# Review of a nanobody against a DUF1798 domain-containing protein

The target is a DUF1798 domain-containing protein from Bacillaceae.

Target sequence: MSNLYKKTTELIADINEAFHIYKTETKARETEADFYTEVKPFADRIHFRVQEWEPLAREWVITNKPKYLYPIQIKTAAENIGYLGVYVFQKNMKDKRITEMVKSVLYVLNQMKEQMSSDEE

Starting nanobody, numbered sequentially along the chain: EVQLVESGGGVVQPGGSLRLSCAASGFTIRTSNMYWYRQAAGIERELIASIYISGITFYVDSVKGRFTISRDNSENTMYLQMNSLRAEDTGLYYCAKYSNYGGYTPSDDVLENLVWGQGTLVTVSS

The predicted pose of the binder on its target:
Amino acid sequence: MSNLYKKTTELIADINEAFHIYKTETKARETEADFYTEVKPFADRIHFRVQEWEPLAREWVITNKPKYLYPIQIKTAAENIGYLGVYVFQKNMKDKRITEMVKSVLYVLNQMKEQMSSDEE
Amino acid sequence: EVQLVESGGGVVQPGGSLRLSCAASGFTIRTSNMYWYRQAAGIERELIASIYISGITFYVDSVKGRFTISRDNSENTMYLQMNSLRAEDTGLYYCAKYSNYGGYTPSDDVLENLVWGQGTLVTVSS
């Protein structure tokens, strides 16, 4: 599996974990999550991973010109991944907003994963 | 292959205690956030406790102060110590971890993307 394929797969797992946190823990909390012990470690991990992923993903899209994927979508997905790392801990975030961001990001990541898999087969 | 095997369930009287175990294989438990869920008859599985990679824990209100989640990295095993058990704690208890296998669904159903054990039954009755 390519390095980009592995990084894309890791981000898919991260976004699902973020969504799980929002839908279960954040909704159940009486008070907000502790920033230094809960939010920052998670957000920093996702931020680091997206920083490694984005330039590789952008170059792959420019070079391979996959269907339904354009460089602006890579940039938008990277921004949204970063935001989700923090937003999913916020009790006041609207459920629809989080769900739409997750779906938008997962669309891009899954399209990349599927088209990279087809090319490698 | 990632596998999770729960054990330690049984029948106990109200006010009693049980300790559940979740033996993990195919991954190192220290590297993943881990969860306990429970399922009462006719109800969807519900999160009851989490343990983060950092060691920080989360509990839903109905079990706070009574249940303690922990892990032993040398045994690659997660535990749930359940004290002061009540009839409403009766159900099938599952451990779960985040899955890195395959694609995502865009649905709200986060349970589809967890790896599950087979469950261990806890019955709290007089």

All structures and binding outcomes here are computational predictions, and none has been measured.

1. Replacing Tyr98 with Arg in the nanobody's CDR3 gives a poorer predicted binder than the starting design, which serves as the reference until another improves on it. Tyr98 rests against target Asn16, whereas the Arg variant cannot be placed reliably on the target. A flexible, charged chain may be a poor substitute for a flat ring there.

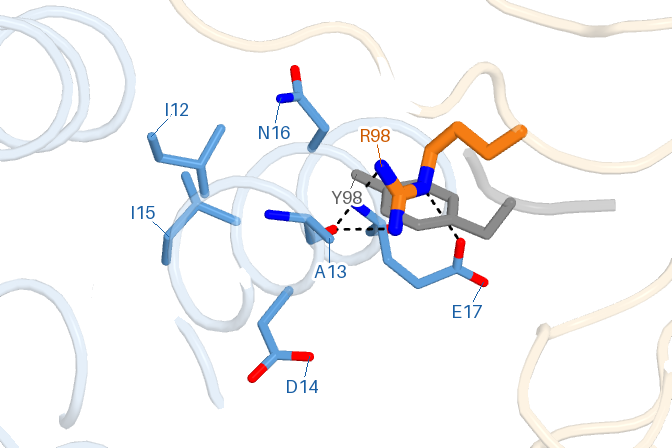
Tyr98 to Arg near target Asn16 and Glu17, with the old side chain gray, the new one orange and target residues blue. The close-ups each come from a single predicted structure, whose polar contacts are dashed; only those that persist from model to model count as bonds in the text.

2. Asn33 to Tyr in CDR1, together with Ser54 to Phe in CDR2, is predicted to diminish binding. In the reference, Asn33 hydrogen-bonds to target Glu17, and Ser54 has no consistent partner. Two small polar residues become bulky aromatics at once, and with no dependable model of the complex, neither can be singled out. Both replacements are dropped.

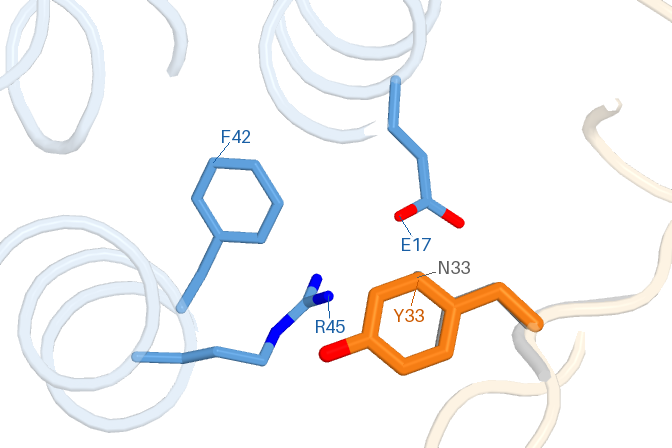
Asn33 to Tyr, overlaid on the reference pose, with target Glu17, Phe42 and Arg45.

3. This design combines Asn33 to Tyr and Ser54 to Phe with Ile56 to Val in CDR2, and it is also a poorer predicted binder. Ile56 only grazes target Thr37 in the reference. Trimming it does not rescue the two aromatic replacements, and the binding pose is again uncertain. The reference stays.

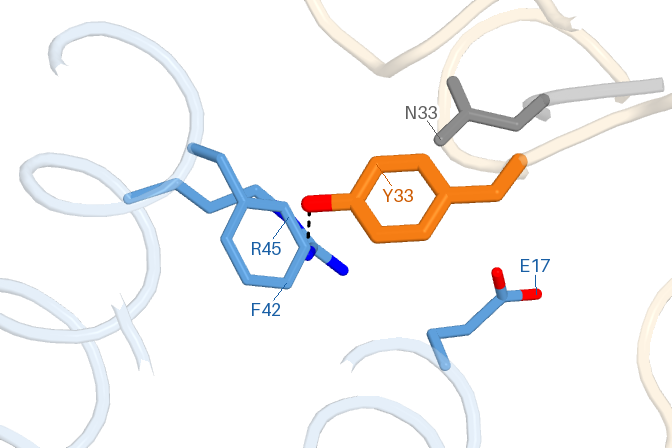
Asn33 to Tyr beside target Glu17, Phe42 and Arg45.

4. With Tyr104 to Phe, Val110 to Ile and Asn113 to Asp, all in CDR3, the modelled interface deteriorates. In the reference, Tyr104 brushes target Leu106 and Asn110, Val110 lies against target Lys23 and Thr24, and Asn113 makes no lasting contact. The variant has no trustworthy pose, so the lost hydroxyl, extra bulk and new charge all remain possible causes. None is kept.

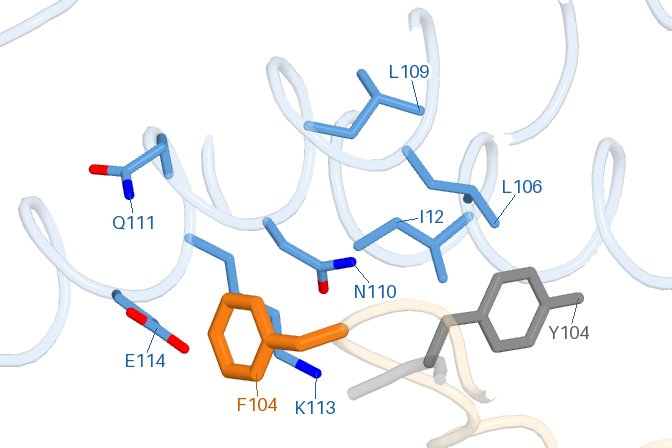
Tyr104 to Phe, overlaid on the reference pose, near target Leu106 and Asn110.

5. Asn33 to Tyr, Tyr52 to Arg in CDR2 and Ile56 to Val together make a far better predicted binder. Where Tyr52 hydrogen-bonds to target Glu25, Arg52 forms salt bridges with target Glu25 and Glu38 and lies along Ile21, though it also approaches the target's positive Arg29. Tyr33 trades the asparagine's hydrogen bond to target Glu17 for one to Glu25, and packs against Glu17, His20 and Ile21. Val56 has no steady partner, and binder Tyr35 takes over from binder Tyr37 in hydrogen-bonding to target His20.

A positive charge among glutamates is a plausible source of the gain. However, this design differs from design 3 both in having Arg52 and in retaining Ser54, so the arginine's share is not isolated. All three replacements enter the new reference.

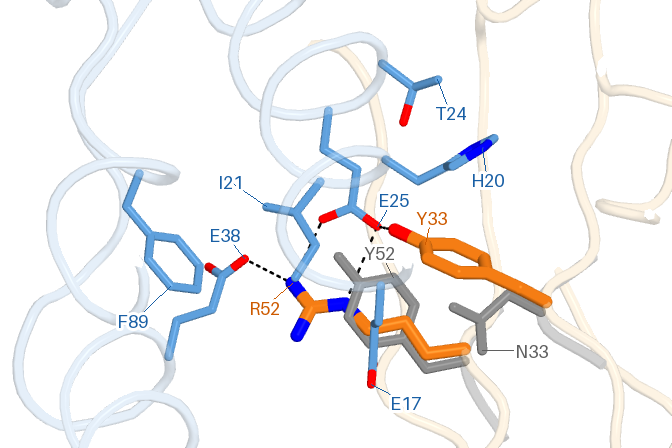
Tyr52 to Arg and Asn33 to Tyr among target Glu17, His20, Ile21, Glu25 and Glu38, with the old binder overlaid on the new pose.

6. Thr105 to Glu and Pro106 to Glu in CDR3 leave predicted binding about the same. In the reference, both residues touch target Lys103, and Pro106 also meets target Phe19 and Leu106. Glu105 only skims target Asn16, Phe19 and His20, and Glu106 has no regular contact, so neither acid pairs with the lysine. The contacts do not explain why the lost packing costs so little. The reference remains design 5.

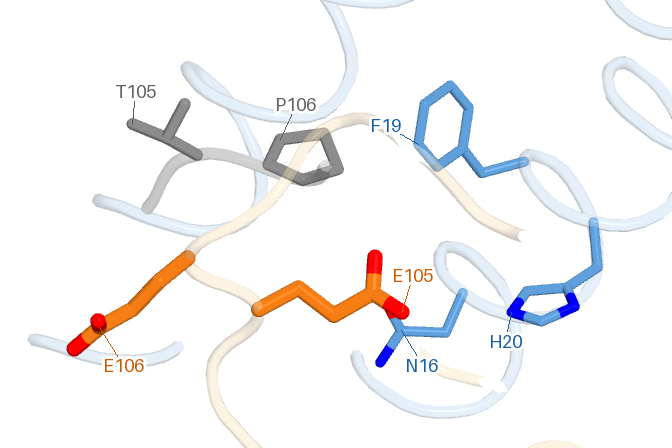
Thr105 to Glu and Pro106 to Glu near target Asn16, Phe19 and His20, with the old binder overlaid on the new pose.

7. Ser50 to Lys in CDR2 and Tyr101 to Asp in CDR3 are predicted to boost binding. Ser50 offers a hydrogen bond to target Glu25, while the longer, charged Lys50 forms salt bridges with target Glu17 and Glu25 and hydrogen-bonds to His20. Position 101 gives up a backbone hydrogen bond to target Asn16 for a glancing contact with target Lys113. The pose shifts, moving binder Tyr33 away from target Ile21 and Glu25 and onto Ala13 and Asp14, with a hydrogen bond to the latter.

Better charge matching around the glutamates probably helps, although neither replacement is tested alone. Both are carried forward in the new reference.

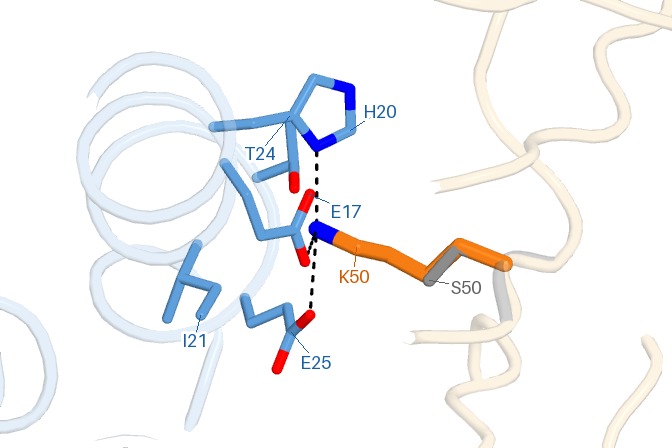
Ser50 to Lys with target Glu17, His20 and Glu25, the old binder overlaid on the new pose.

8. Tyr104 to Phe, now on its own, yields a much poorer predicted binder and is not kept. Tyr104 sits against target Leu106 in the reference, and the variant finds no convincing placement. Since Phe preserves the ring, the hydroxyl appears to matter, which would also fit design 4. No hydrogen bond from it to the target is seen, so the reason is unclear.

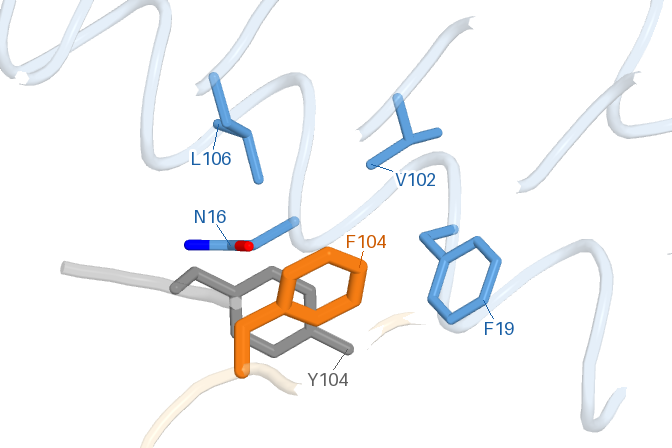
Tyr104 to Phe near target Phe19, Val102 and Leu106.

9. The replacements Lys50 to Arg, Arg52 to His and, in CDR3, Ser107 to Met cause the modelled interface to deteriorate sharply. In the reference, Lys50 and Arg52 each pair with target Glu17 and Glu25, Arg52 also leans on target Ile21 and Phe89, and Ser107 just reaches target Phe19. Histidine is shorter than arginine and mostly neutral, so it may fail to sustain those salt bridges. Without a reliable pose, its effect cannot be separated from the other two, and the reference stands.

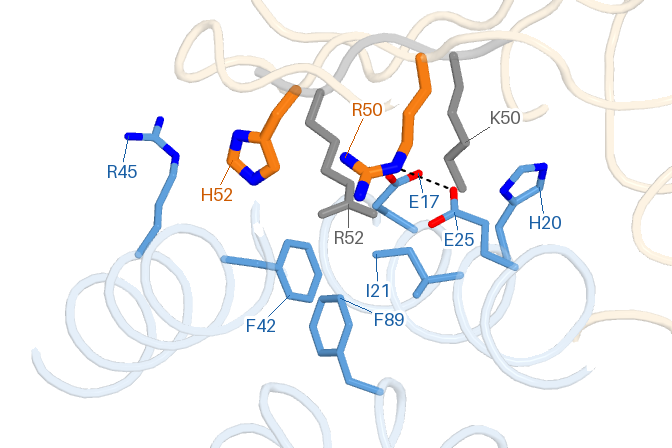
Lys50 to Arg and Arg52 to His among target Glu17, Ile21, Glu25 and Phe89.

10. With Phe58 to Tyr in CDR2, the modelled interface improves. Both rings lie against target Glu25, and the added hydroxyl shows no new hydrogen bond to the target. Elsewhere, binder Thr105 gains contact with target Lys103. A more polar ring may suit this charged surface, but the local contacts do not account for the gain. Tyr58 joins the reference.

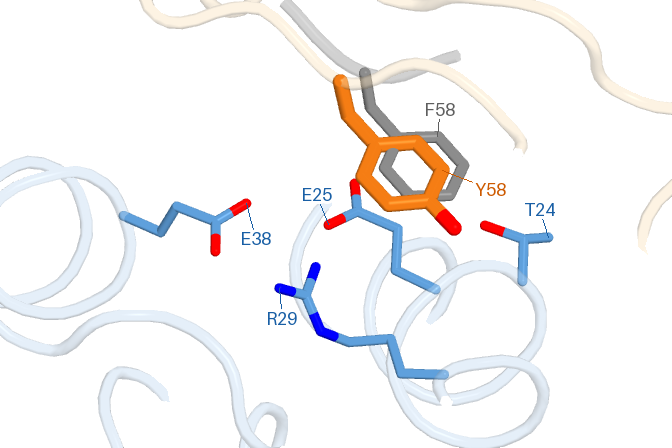
Phe58 to Tyr beside target Thr24, Glu25, Arg29 and Glu38.

11. Thr105 to Val with Pro106 to Ser is predicted to diminish binding greatly. Pro106 covers a hydrophobic patch formed by target Phe19, Val102 and Leu106, whereas Ser106 holds no steady contact. Position 105 moves from target Lys103 to Leu106, and an added salt bridge from binder Arg52 to target Glu38 does not compensate.

Losing proline's nonpolar ring and backbone rigidity could be costly, yet design 6 loses it without penalty. Any need for proline therefore seems to depend on the pose or on the residues substituted. The reference is unchanged.

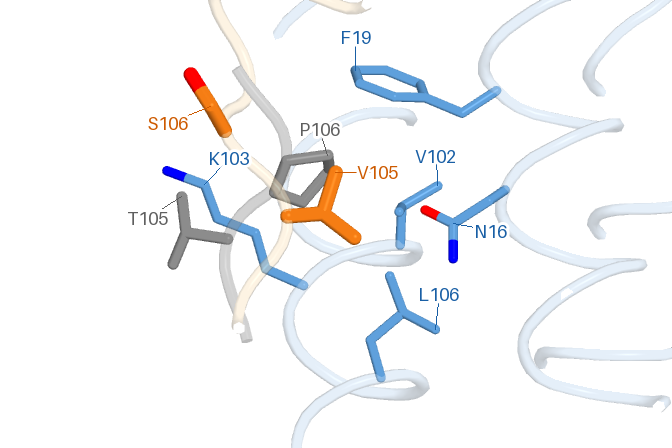
Thr105 to Val and Pro106 to Ser near target Phe19, Val102, Lys103 and Leu106.

12. Lys50 to Arg paired with Arg52 to Asn makes a far poorer predicted binder. Arg50 keeps the salt bridges to target Glu17 and Glu25, but loses the lysine's contacts with target His20 and comes close to target Arg29, a like charge. Asn52 scarcely reaches target Glu17, giving up the arginine's salt bridges and its packing on target Ile21 and Phe89. This suggests that an arginine at 50 cannot do the work of the Lys50 and Arg52 pair, which stays in the reference.

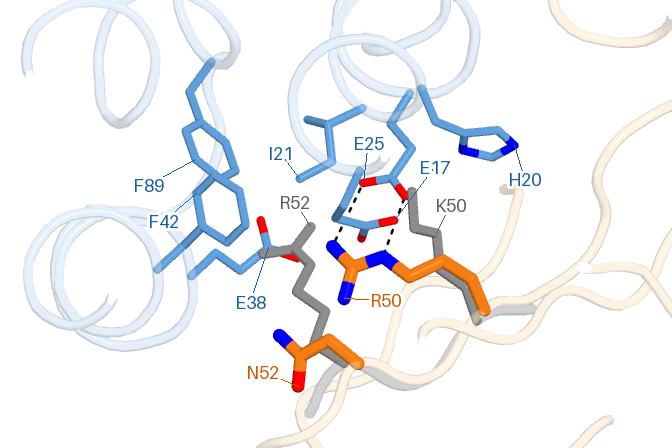
Lys50 to Arg and Arg52 to Asn among target Glu17, His20, Ile21, Glu25 and Phe89.

13. Tyr33 to Phe, Ile53 to Gln and Tyr98 to Thr, one in each CDR, are predicted to diminish binding severely. In the reference, Tyr33 hydrogen-bonds to target Asp14, Ile53 rests on target Arg45, and Tyr98 lies against target Asn16 and His20. The replacements remove a hydroxyl, a nonpolar side chain and an aromatic ring, respectively. Any of these could matter, and the variant's pose is too uncertain to tell. All are discarded.

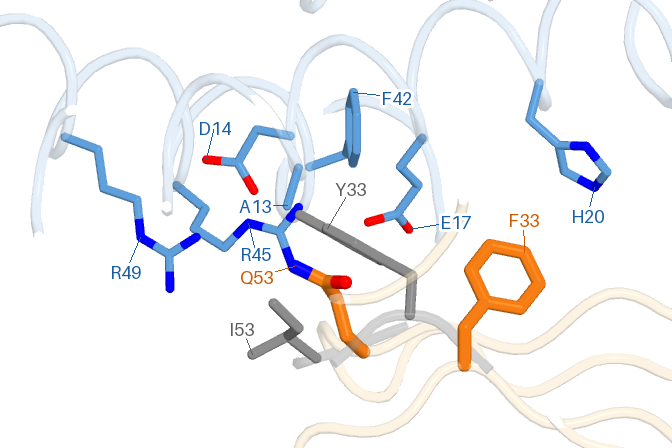
Tyr33 to Phe and Ile53 to Gln near target Asp14, Glu17, Phe42 and Arg45.

14. When Arg52 to Asn is combined with Tyr98 to His, the modelled interface deteriorates markedly. The design removes the charge that Arg52 presents to target Glu17 and Glu25 and shrinks the ring facing target Asn16 and His20. No credible pose emerges, and the reference holds. Every design that removes Arg52 fares much worse, which suggests that it matters, though each also carries another replacement.

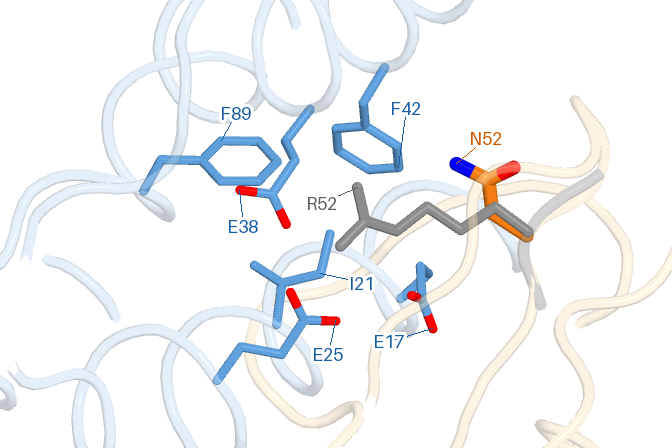
Arg52 to Asn, overlaid on the reference pose, with target Glu17, Ile21, Glu25 and Phe89.

15. Tyr58 to Asn alone produces a much poorer predicted binder. Tyr58 packs against target Glu25, but Asn58 has no stable contact. The nanobody shifts: its Tyr33 leaves target Ala13 and Asp14, while its Thr31 meets target Pro41 and hydrogen-bonds to Arg45. Read with design 10, this suggests that polarity is not enough at position 58 and that a large ring helps hold the pose. Tyr58 is retained.

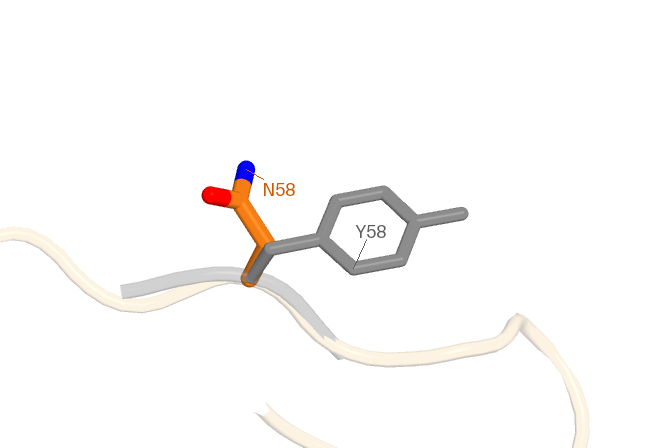
Tyr58 to Asn, with the old binder overlaid on the new pose and no target residue near enough to draw.

The best design overall is design 10, which carries Asn33 to Tyr, Ser50 to Lys, Tyr52 to Arg, Ile56 to Val, Phe58 to Tyr and Tyr101 to Asp. It is a far better predicted binder than the start, and its interface is modelled with moderate confidence.

Final sequence: EVQLVESGGGVVQPGGSLRLSCAASGFTIRTSYMYWYRQAAGIERELIAKIRISGVTYYVDSVKGRFTISRDNSENTMYLQMNSLRAEDTGLYYCAKYSNDGGYTPSDDVLENLVWGQGTLVTVSS

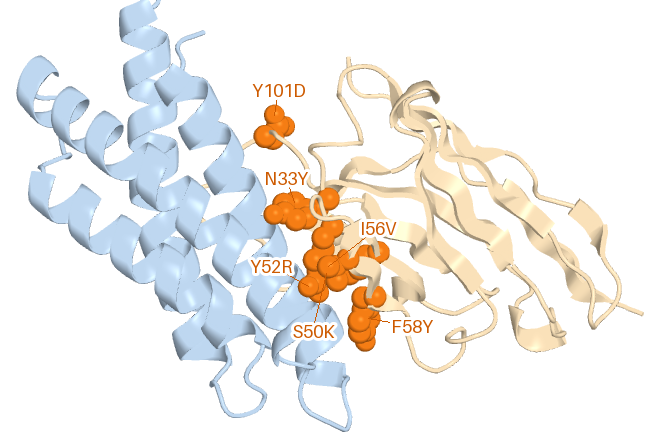
The final complex, with the target pale blue, the binder pale orange and side chains that differ from the start as orange spheres.

The predictions favor a binder that meets target Glu17 and Glu25 with long, positive side chains, here Lys50 and Arg52. Around this pair they favor tyrosines: binder Tyr33 at target Asp14, Tyr58 at target Glu25, and Tyr98 at target Asn16 and His20. Binder Tyr35 and Tyr37 add hydrogen bonds to target Glu17 and His20, respectively, but are never varied. In CDR3, the predictions favor keeping Tyr104, which in the final model lies against target Tyr107, Asn110, Gln111 and Glu114. In that pose they also favor binder Thr105 and Pro106, over target Lys103 and the neighboring hydrophobic patch.

The clearest changes to avoid, each tested alone, are removing the hydroxyl at binder position 104 and exchanging the ring at 58 for a small amide. Evidence from combined replacements also argues against shorter, neutral residues in place of Arg52 and, more tentatively, against Arg at 50 or Phe at 54.